Target, bacterial aspartate dehydrogenase: MFGKKTVQKASYDKENQIPILKCSICNGERVAGFKNIHTGKFEEVMFIKTERDLEEFKAKYGVETIGKEY

Starting antibody Fv (heavy chain H: and light chain L:, each numbered sequentially): VH: EVKLLESGPGLVAPSESLSITCTISGFSLTDYAVSWIRQPPGKGLEWLGVITGKGKTYFNSLFKSRLSITRDNSKSQVFLEMDSLQTDDTAMYYCAKSIAITIIDYWGQGTSVTVSS VL: EIVMTQSPKFMSTSIGDRVNITCKATQNVKKLVTWYQQKPGQSPQALIFLANLLNTGVPARFTGSGSGTDFTLTINNVKSEDLADYFCLQGNSNPLTFGSGTKLEIK

Structure prediction before any mutation:
Amino acid sequence: MFGKKTVQKASYDKENQIPILKCSICNGERVAGFKNIHTGKFEEVMFIKTERDLEEFKAKYGVETIGKEY
Amino acid sequence: EVKLLESGPGLVAPSESLSITCTISGFSLTDYAVSWIRQPPGKGLEWLGVITGKGKTYFNSLFKSRLSITRDNSKSQVFLEMDSLQTDDTAMYYCAKSIAITIIDYWGQGTSVTVSS
Amino acid sequence: EIVMTQSPKFMSTSIGDRVNITCKATQNVKKLVTWYQQKPGQSPQALIFLANLLNTGVPARFTGSGSGTDFTLTINNVKSEDLADYFCLQGNSNPLTFGSGTKLEIK
């Protein structure tokens, strides 16, 4: 039952990356992903069009705290 | 949803040992590091050490010889042990979750420890 | 170990003011500085990660800047609920070290 209808968990480098929501001031687009805390390199993962998209991202990766960058 | 709760003895006699338990919920100890921090009365915060998701420990060298950090993943608990307490070890003791290894995002409420005869 | 020198130690300000709080590191800590707010009787709450990334849920009037050794937390349009202690943490080098703190009072 749950395997097909549940959010499948994914992983990231929890030691060296922090979840980030990048917000474009120019067009309002939001992209969720992960920033390396040492290099600053950002890996885009998911476009966020709605609040539900953000909640899906949080659930998929098991994250609660997200940093915001514009 | 993330919570950390410290439980300690309150009062410890000089030269004795301190044991504090941090009980966590809302995250897995195998995913995120937990740090221990203390704040002596009227003083700044001092980082004591950390246990990582993989179980590796790192300590502040000032305390390394008298600290032990362990965990029980099945009980969602992290343990701080500190030996040979003196009166200047009196402080509020916190456990805290990291969002990344050296970046703390959630703190427990703290538990007060007084070292006195 | 890296010493984080924080200033001012005390600040008395009025609602609507702009406040700057600084931390200076004795060595380069890149951007690995986190800012915290601790209201009376509460545990610390994270405001800013990696020098300038706003923790989601924190009001946008809080901003952070800097890299290397000099870091600033700015509070724009101060509100009565901003009465708190503020401090930084460097996460670049063991041991992790905290700034000495700034007590913000509202007139």

All structures and binding effects here come from computation rather than measurement.

## Mutant 1

What do H:p.Thr57Lys in CDR-H2 and H:p.Ile99Leu in CDR-H3 do to the starting design?

Prediction: The modelled interaction gets stronger, making this the incumbent, the design on which further mutations build. H:Leu99 lies against target Ile18, Pro19 and Thr65, as isoleucine did, while contact with Ile18 passes from L:Phe49 to L:Leu50. Neither residue at H:57 steadily touches the target. Leucine may fit this largely nonpolar patch better, but neither mutation is tested alone.

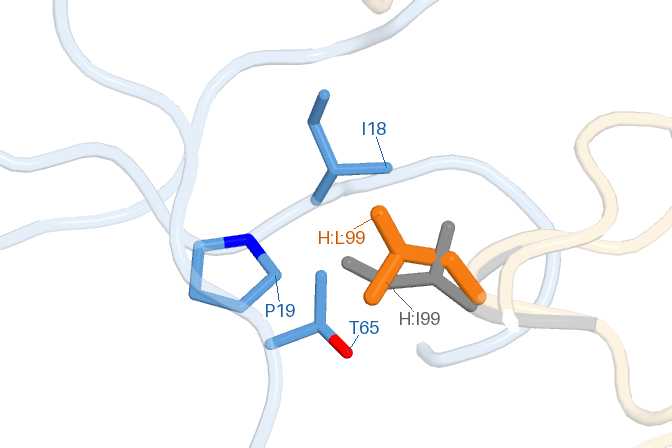
H:p.Ile99Leu beside target Ile18, Pro19 and Thr65, with the old side chain gray, the new orange and the target blue. Only one of the repeated predictions is pictured each time, with dashes for its possible hydrogen bonds; the discussion ignores those that don't recur across predictions.

## Mutant 2

What if the reversal H:p.Leu99Ile joins H:p.Ile101Ser in CDR-H3 and L:p.Leu53Lys in CDR-L2?

Prediction: The calculation strongly disfavors this, finding no reliable pose. In the incumbent, H:Ile101 meets target Glu15 through packing and a backbone hydrogen bond, and L:Leu53 rests on target Ile20 and Glu69. Polar replacements may spoil that packing.

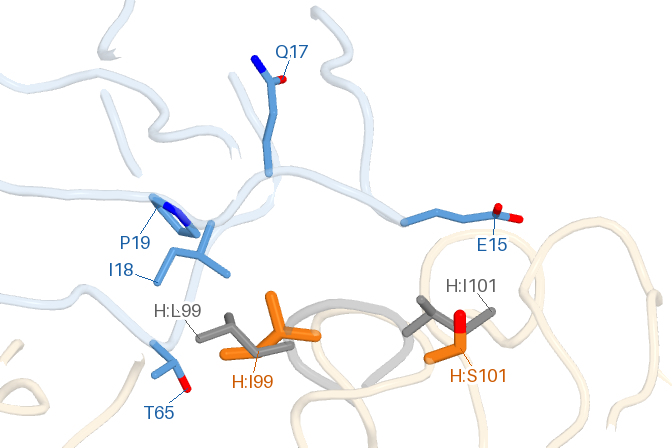
H:p.Leu99Ile and H:p.Ile101Ser overlaid on the incumbent's pose near target Glu15, Ile18 and Pro19.

## Mutant 3

Does trimming CDR-H3 with H:p.Ile101Val and H:p.Ile103Val matter?

Prediction: Computed binding is essentially unchanged, and the incumbent stays. H:Val101 keeps both contacts with target Glu15, and H:Val103 still reaches target Ile37. Valine, also branched and nonpolar, apparently does the same job.

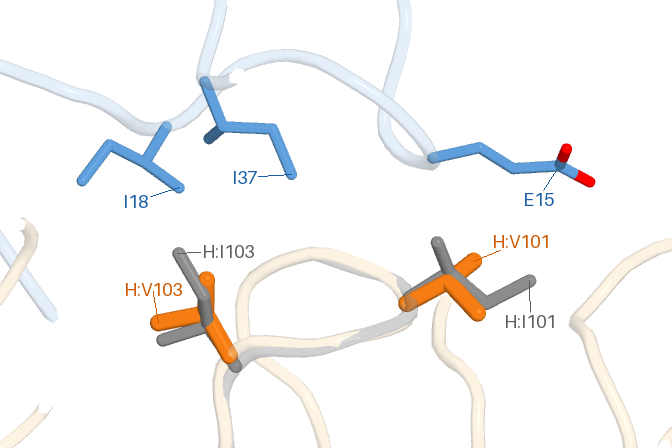
H:p.Ile101Val and H:p.Ile103Val with target Glu15, Ile18 and Ile37.

## Mutant 4

How does H:p.Tyr106Ser in CDR-H3 fare with L:p.Leu53Phe?

Prediction: The modelled interaction gets weaker. L:Phe53 adds target Lys35 to leucine's partners, and H:Ile103 gains target Ile18, while H:Ser106 loses tyrosine's faint touch on target Glu64. These contacts do not readily explain the decline.

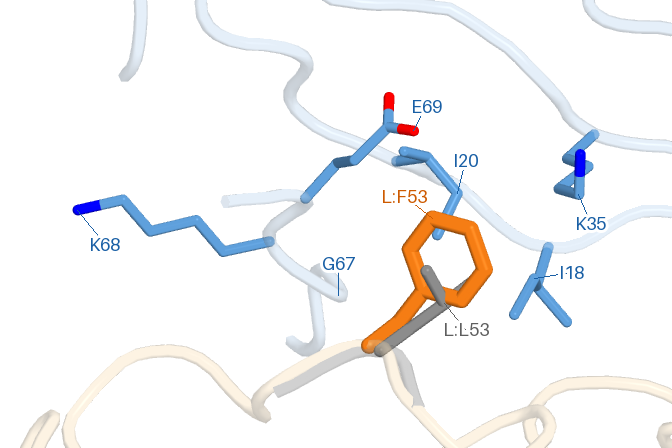
L:p.Leu53Phe among target Ile20, Lys35 and Glu69.

## Mutant 5

What follows from L:p.Leu32Thr in CDR-L1 and L:p.Leu50Ile in CDR-L2?

Prediction: Expected binding is reduced. L:Thr32 only grazes target Ile37, where leucine packed, and L:Ile50 retains target Ile18, Lys35 and Ile37. Threonine's polarity or isoleucine's different branching might suit this surface poorly.

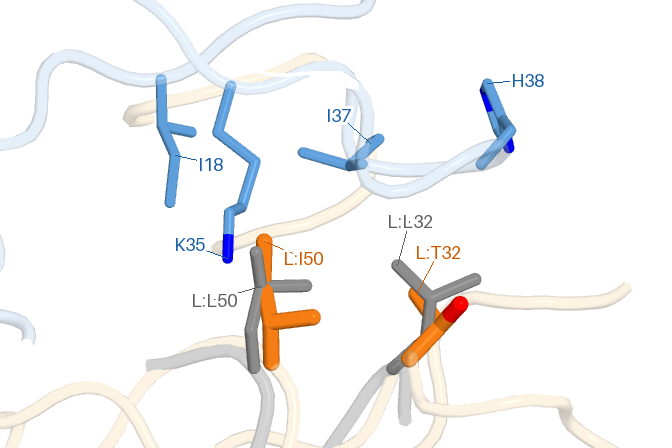
L:p.Leu50Ile and L:p.Leu32Thr near target Ile18, Lys35 and Ile37.

## Mutant 6

What happens with H:p.Tyr106Arg and, in CDR-L2, L:p.Leu54Tyr?

Prediction: The calculation has no clear preference, so the incumbent remains. H:Arg106 turns a marginal contact with target Glu64 into a salt bridge. L:Tyr54 keeps leucine's backbone hydrogen bond to target Lys68 and adds packing against Lys68 and Tyr70. Extra contacts need not bring a net gain.

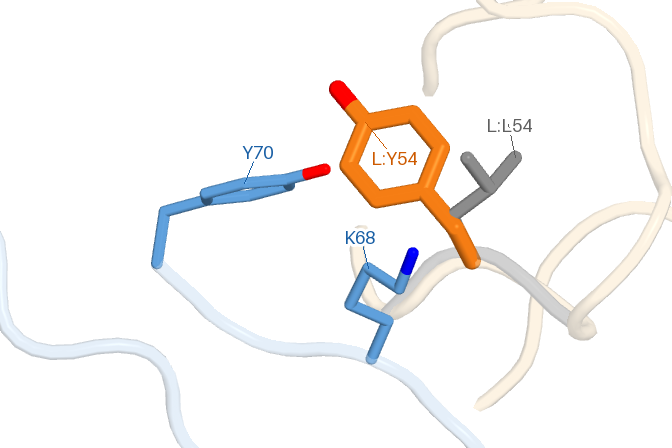
L:p.Leu54Tyr beside target Lys68 and Tyr70.

## Mutant 7

How do the adjacent mutations L:p.Leu53Glu and L:p.Leu54Met fare?

Prediction: Computed binding is greatly reduced, with no dependable pose. L:Glu53 would put a negative charge where leucine met the target's nonpolar Ile20 and acidic Glu69. That mismatch is a plausible cause, since methionine could still make the backbone bond to target Lys68.

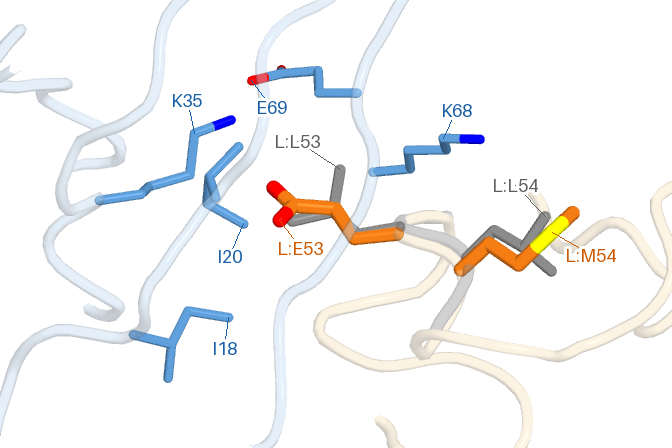
L:p.Leu53Glu and L:p.Leu54Met overlaid on the incumbent's pose near target Ile20, Lys68 and Glu69.

## Mutant 8

What about H:p.Asp105Ala in CDR-H3, L:p.Phe49His in the framework and L:p.Leu50Pro?

Prediction: The modelled interaction gets much weaker, and the pose is uncertain. Alanine cannot make the side-chain hydrogen bond from H:Asp105 to target Thr65, which L:Phe49 also touches. Proline may distort CDR-L2 where leucine covered target Ile18, Lys35 and Ile37. Any of these could contribute.

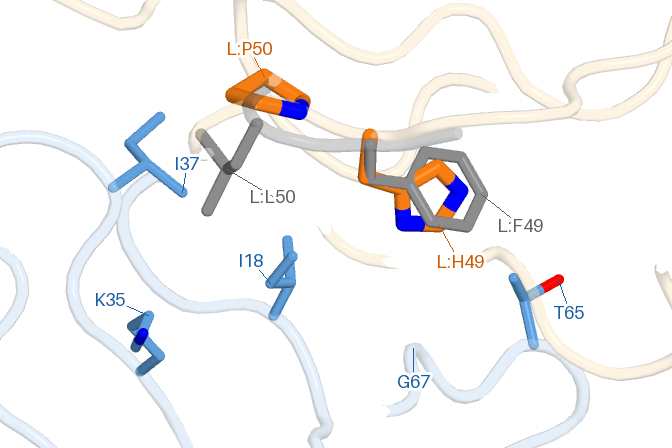
L:p.Phe49His and L:p.Leu50Pro overlaid on the incumbent's pose near target Ile18, Ile37 and Thr65.

## Mutant 9

What if L:p.Leu50Pro comes with H:p.Leu99Phe instead?

Prediction: The calculation strongly disfavors the pair and cannot place the antibody confidently. Phenylalanine may crowd leucine's site against target Ile18, Pro19 and Thr65, although the proline alone might be responsible.

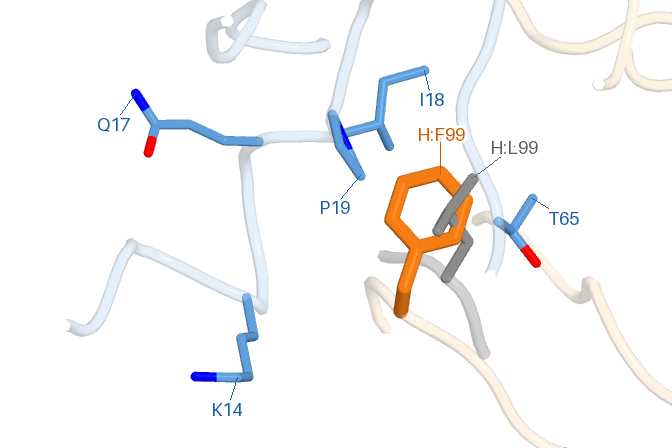
H:p.Leu99Phe overlaid on the incumbent's pose near target Ile18, Pro19 and Thr65.

## Mutant 10

What comes of H:p.Tyr32Phe in CDR-H1 and L:p.Asn55Gly in CDR-L2?

Prediction: Expected binding is sharply reduced, and the pose shifts. H:Phe32 still meets target Lys14 but, lacking a hydroxyl, loses hydrogen bonds to target Tyr12 and the Gly62 backbone. That loss probably matters, as L:Asn55 only brushed target Thr65 and Ile66, though glycine could also loosen its loop.

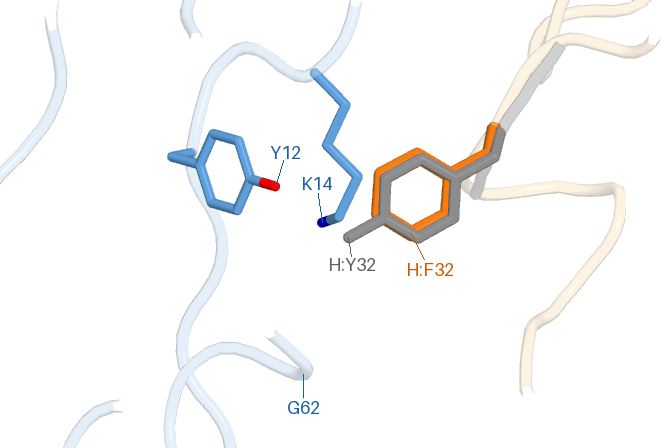
H:p.Tyr32Phe with target Tyr12, Lys14 and Gly62.

## Mutant 11

Where do H:p.Leu99Arg and L:p.Leu54Met lead?

Prediction: The modelled interaction gets weaker. H:Arg99 still contacts target Ile18 and Pro19 and now hydrogen bonds to Thr65. However, H:Asp105 loses its hold on Thr65, and H:Tyr32 its bond to target Gly62. L:Met54 preserves the backbone bond to target Lys68, suggesting that arginine causes the disturbance.

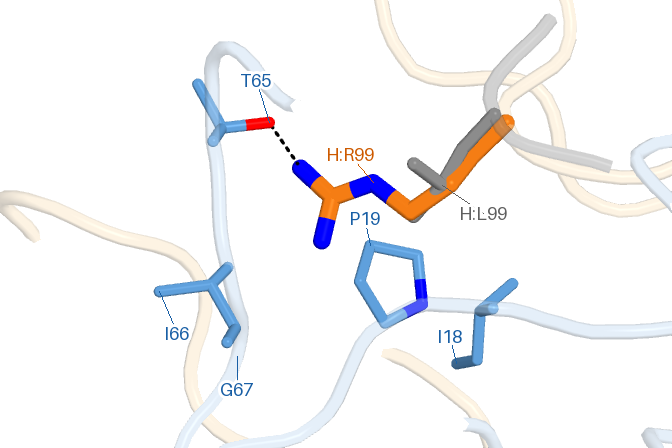
H:p.Leu99Arg beside target Ile18, Pro19 and Thr65.

## Mutant 12

What is the effect of H:p.Tyr106Glu with L:p.Asn55Ser?

Prediction: Computed binding is greatly reduced. Both positions only skim the target around Thr65, before and after, so the contacts explain little. Repulsion between H:Glu106 and target Glu64 is possible, as is a loop-shaping role for L:Asn55.

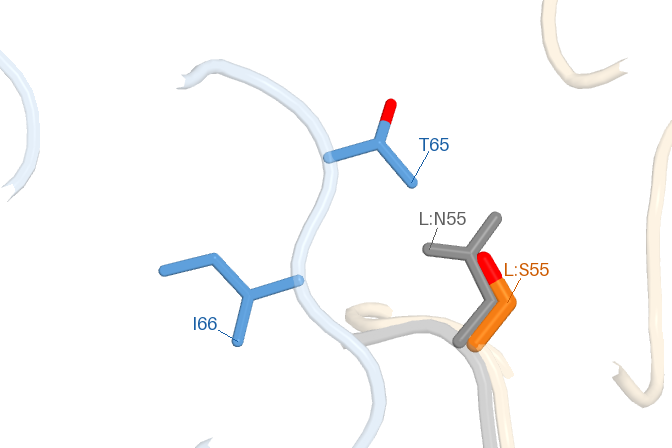
L:p.Asn55Ser near target Thr65 and Ile66.

## Mutant 13

How do H:p.Ser98Gly in CDR-H3, L:p.Leu32Ala in CDR-L1 and L:p.Ser93Ala in CDR-L3 fare together?

Prediction: The calculation favors them, and this becomes the incumbent. L:Ala32 gives up leucine's contact with target Ile37, and the other positions make no lasting target contact before or after. The contacts leave the gain unexplained.

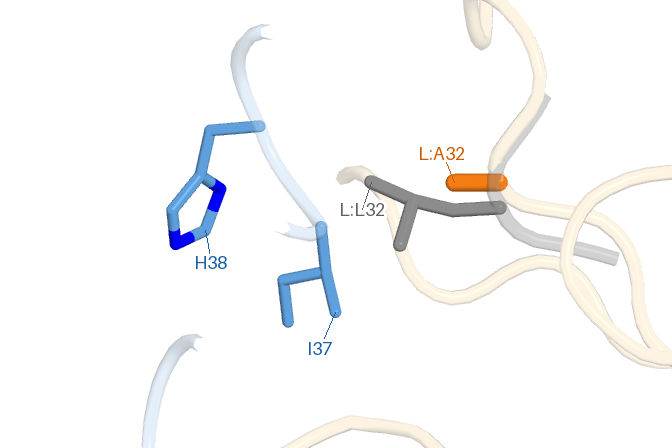
L:p.Leu32Ala near target Ile37 and His38.

## Mutant 14

What happens when H:p.Ile103Val and L:p.Leu54Tyr, seen earlier with other partners, are combined?

Prediction: Expected binding is improved, and both carry forward. L:Tyr54 again adds packing on target Lys68 and Tyr70, while H:Val103 keeps target Ile37 but releases Ile18. H:Tyr106 gains a hydrogen bond to target Glu64, and L:Thr56 loses its backbone bond to target Ile66. The broad aromatic ring may help, though its share is not isolated.

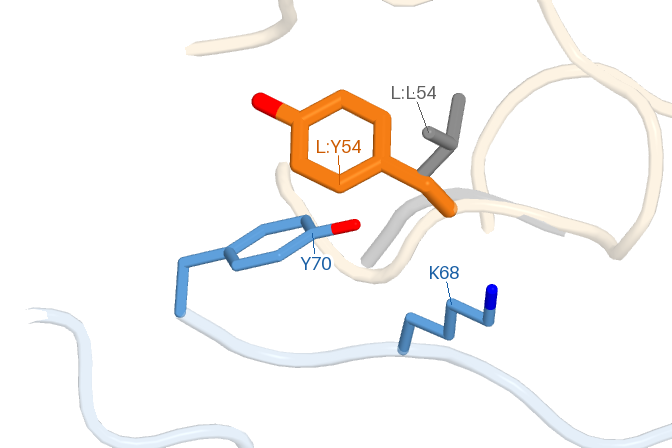
L:p.Leu54Tyr with target Lys68 and Tyr70.

## Mutant 15

What does H:p.Ile101Val do alongside the reversals L:p.Ala32Leu and L:p.Tyr54Leu?

Prediction: The modelled interaction gets weaker. H:Val101 holds target Glu15, L:Leu32 regains target Ile37, and L:Thr56 recovers its bond to target Ile66. L:Leu54 keeps its backbone bond but loses the packing on target Lys68 and Tyr70, which may outweigh those recoveries.

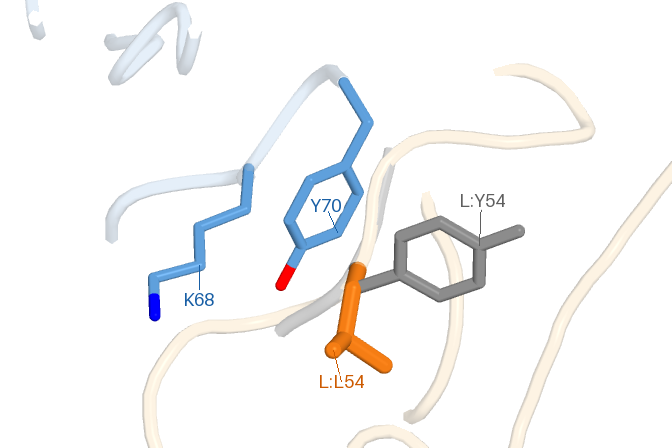
L:p.Tyr54Leu beside target Lys68 and Tyr70.

## What the target wants

The best design is mutant 14, predicted to bind far better than the start: VH: EVKLLESGPGLVAPSESLSITCTISGFSLTDYAVSWIRQPPGKGLEWLGVITGKGKKYFNSLFKSRLSITRDNSKSQVFLEMDSLQTDDTAMYYCAKGLAITVIDYWGQGTSVTVSS VL: EIVMTQSPKFMSTSIGDRVNITCKATQNVKKAVTWYQQKPGQSPQALIFLANLYNTGVPARFTGSGSGTDFTLTINNVKSEDLADYFCLQGNANPLTFGSGTKLEIK

It carries H:p.Thr57Lys, H:p.Ser98Gly, H:p.Ile99Leu, H:p.Ile103Val, L:p.Leu32Ala, L:p.Leu54Tyr and L:p.Ser93Ala.

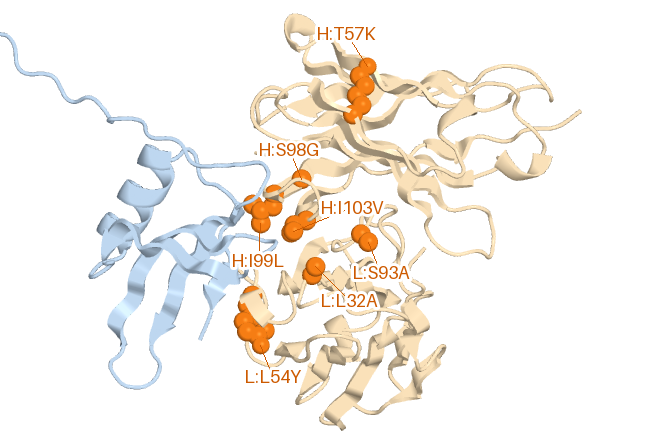
The final complex, with the target pale blue, the binder pale orange and side chains changed from the start as orange spheres.

The predictions favor medium-sized nonpolar side chains over target Ile18, Pro19, Ile20 and Ile37: leucine at H:99, L:50 and L:53, and valine or isoleucine at H:103. Around them, they favor keeping the hydrogen bonds from H:Tyr32 to target Tyr12 and Gly62, from H:Asp105 to Thr65, and from H:Tyr106 to Glu64. H:Ile101 and L:Tyr54 pair backbones with target Glu15 and Lys68 respectively, the tyrosine also covering Tyr70.

Disfavored designs include those with charge at H:99 or L:53, phenylalanine at either, proline at L:50, glutamate at H:106, or replacements for H:Tyr32, H:Asp105 or L:Asn55. Because every mutant combines mutations, these individual preferences remain inferences.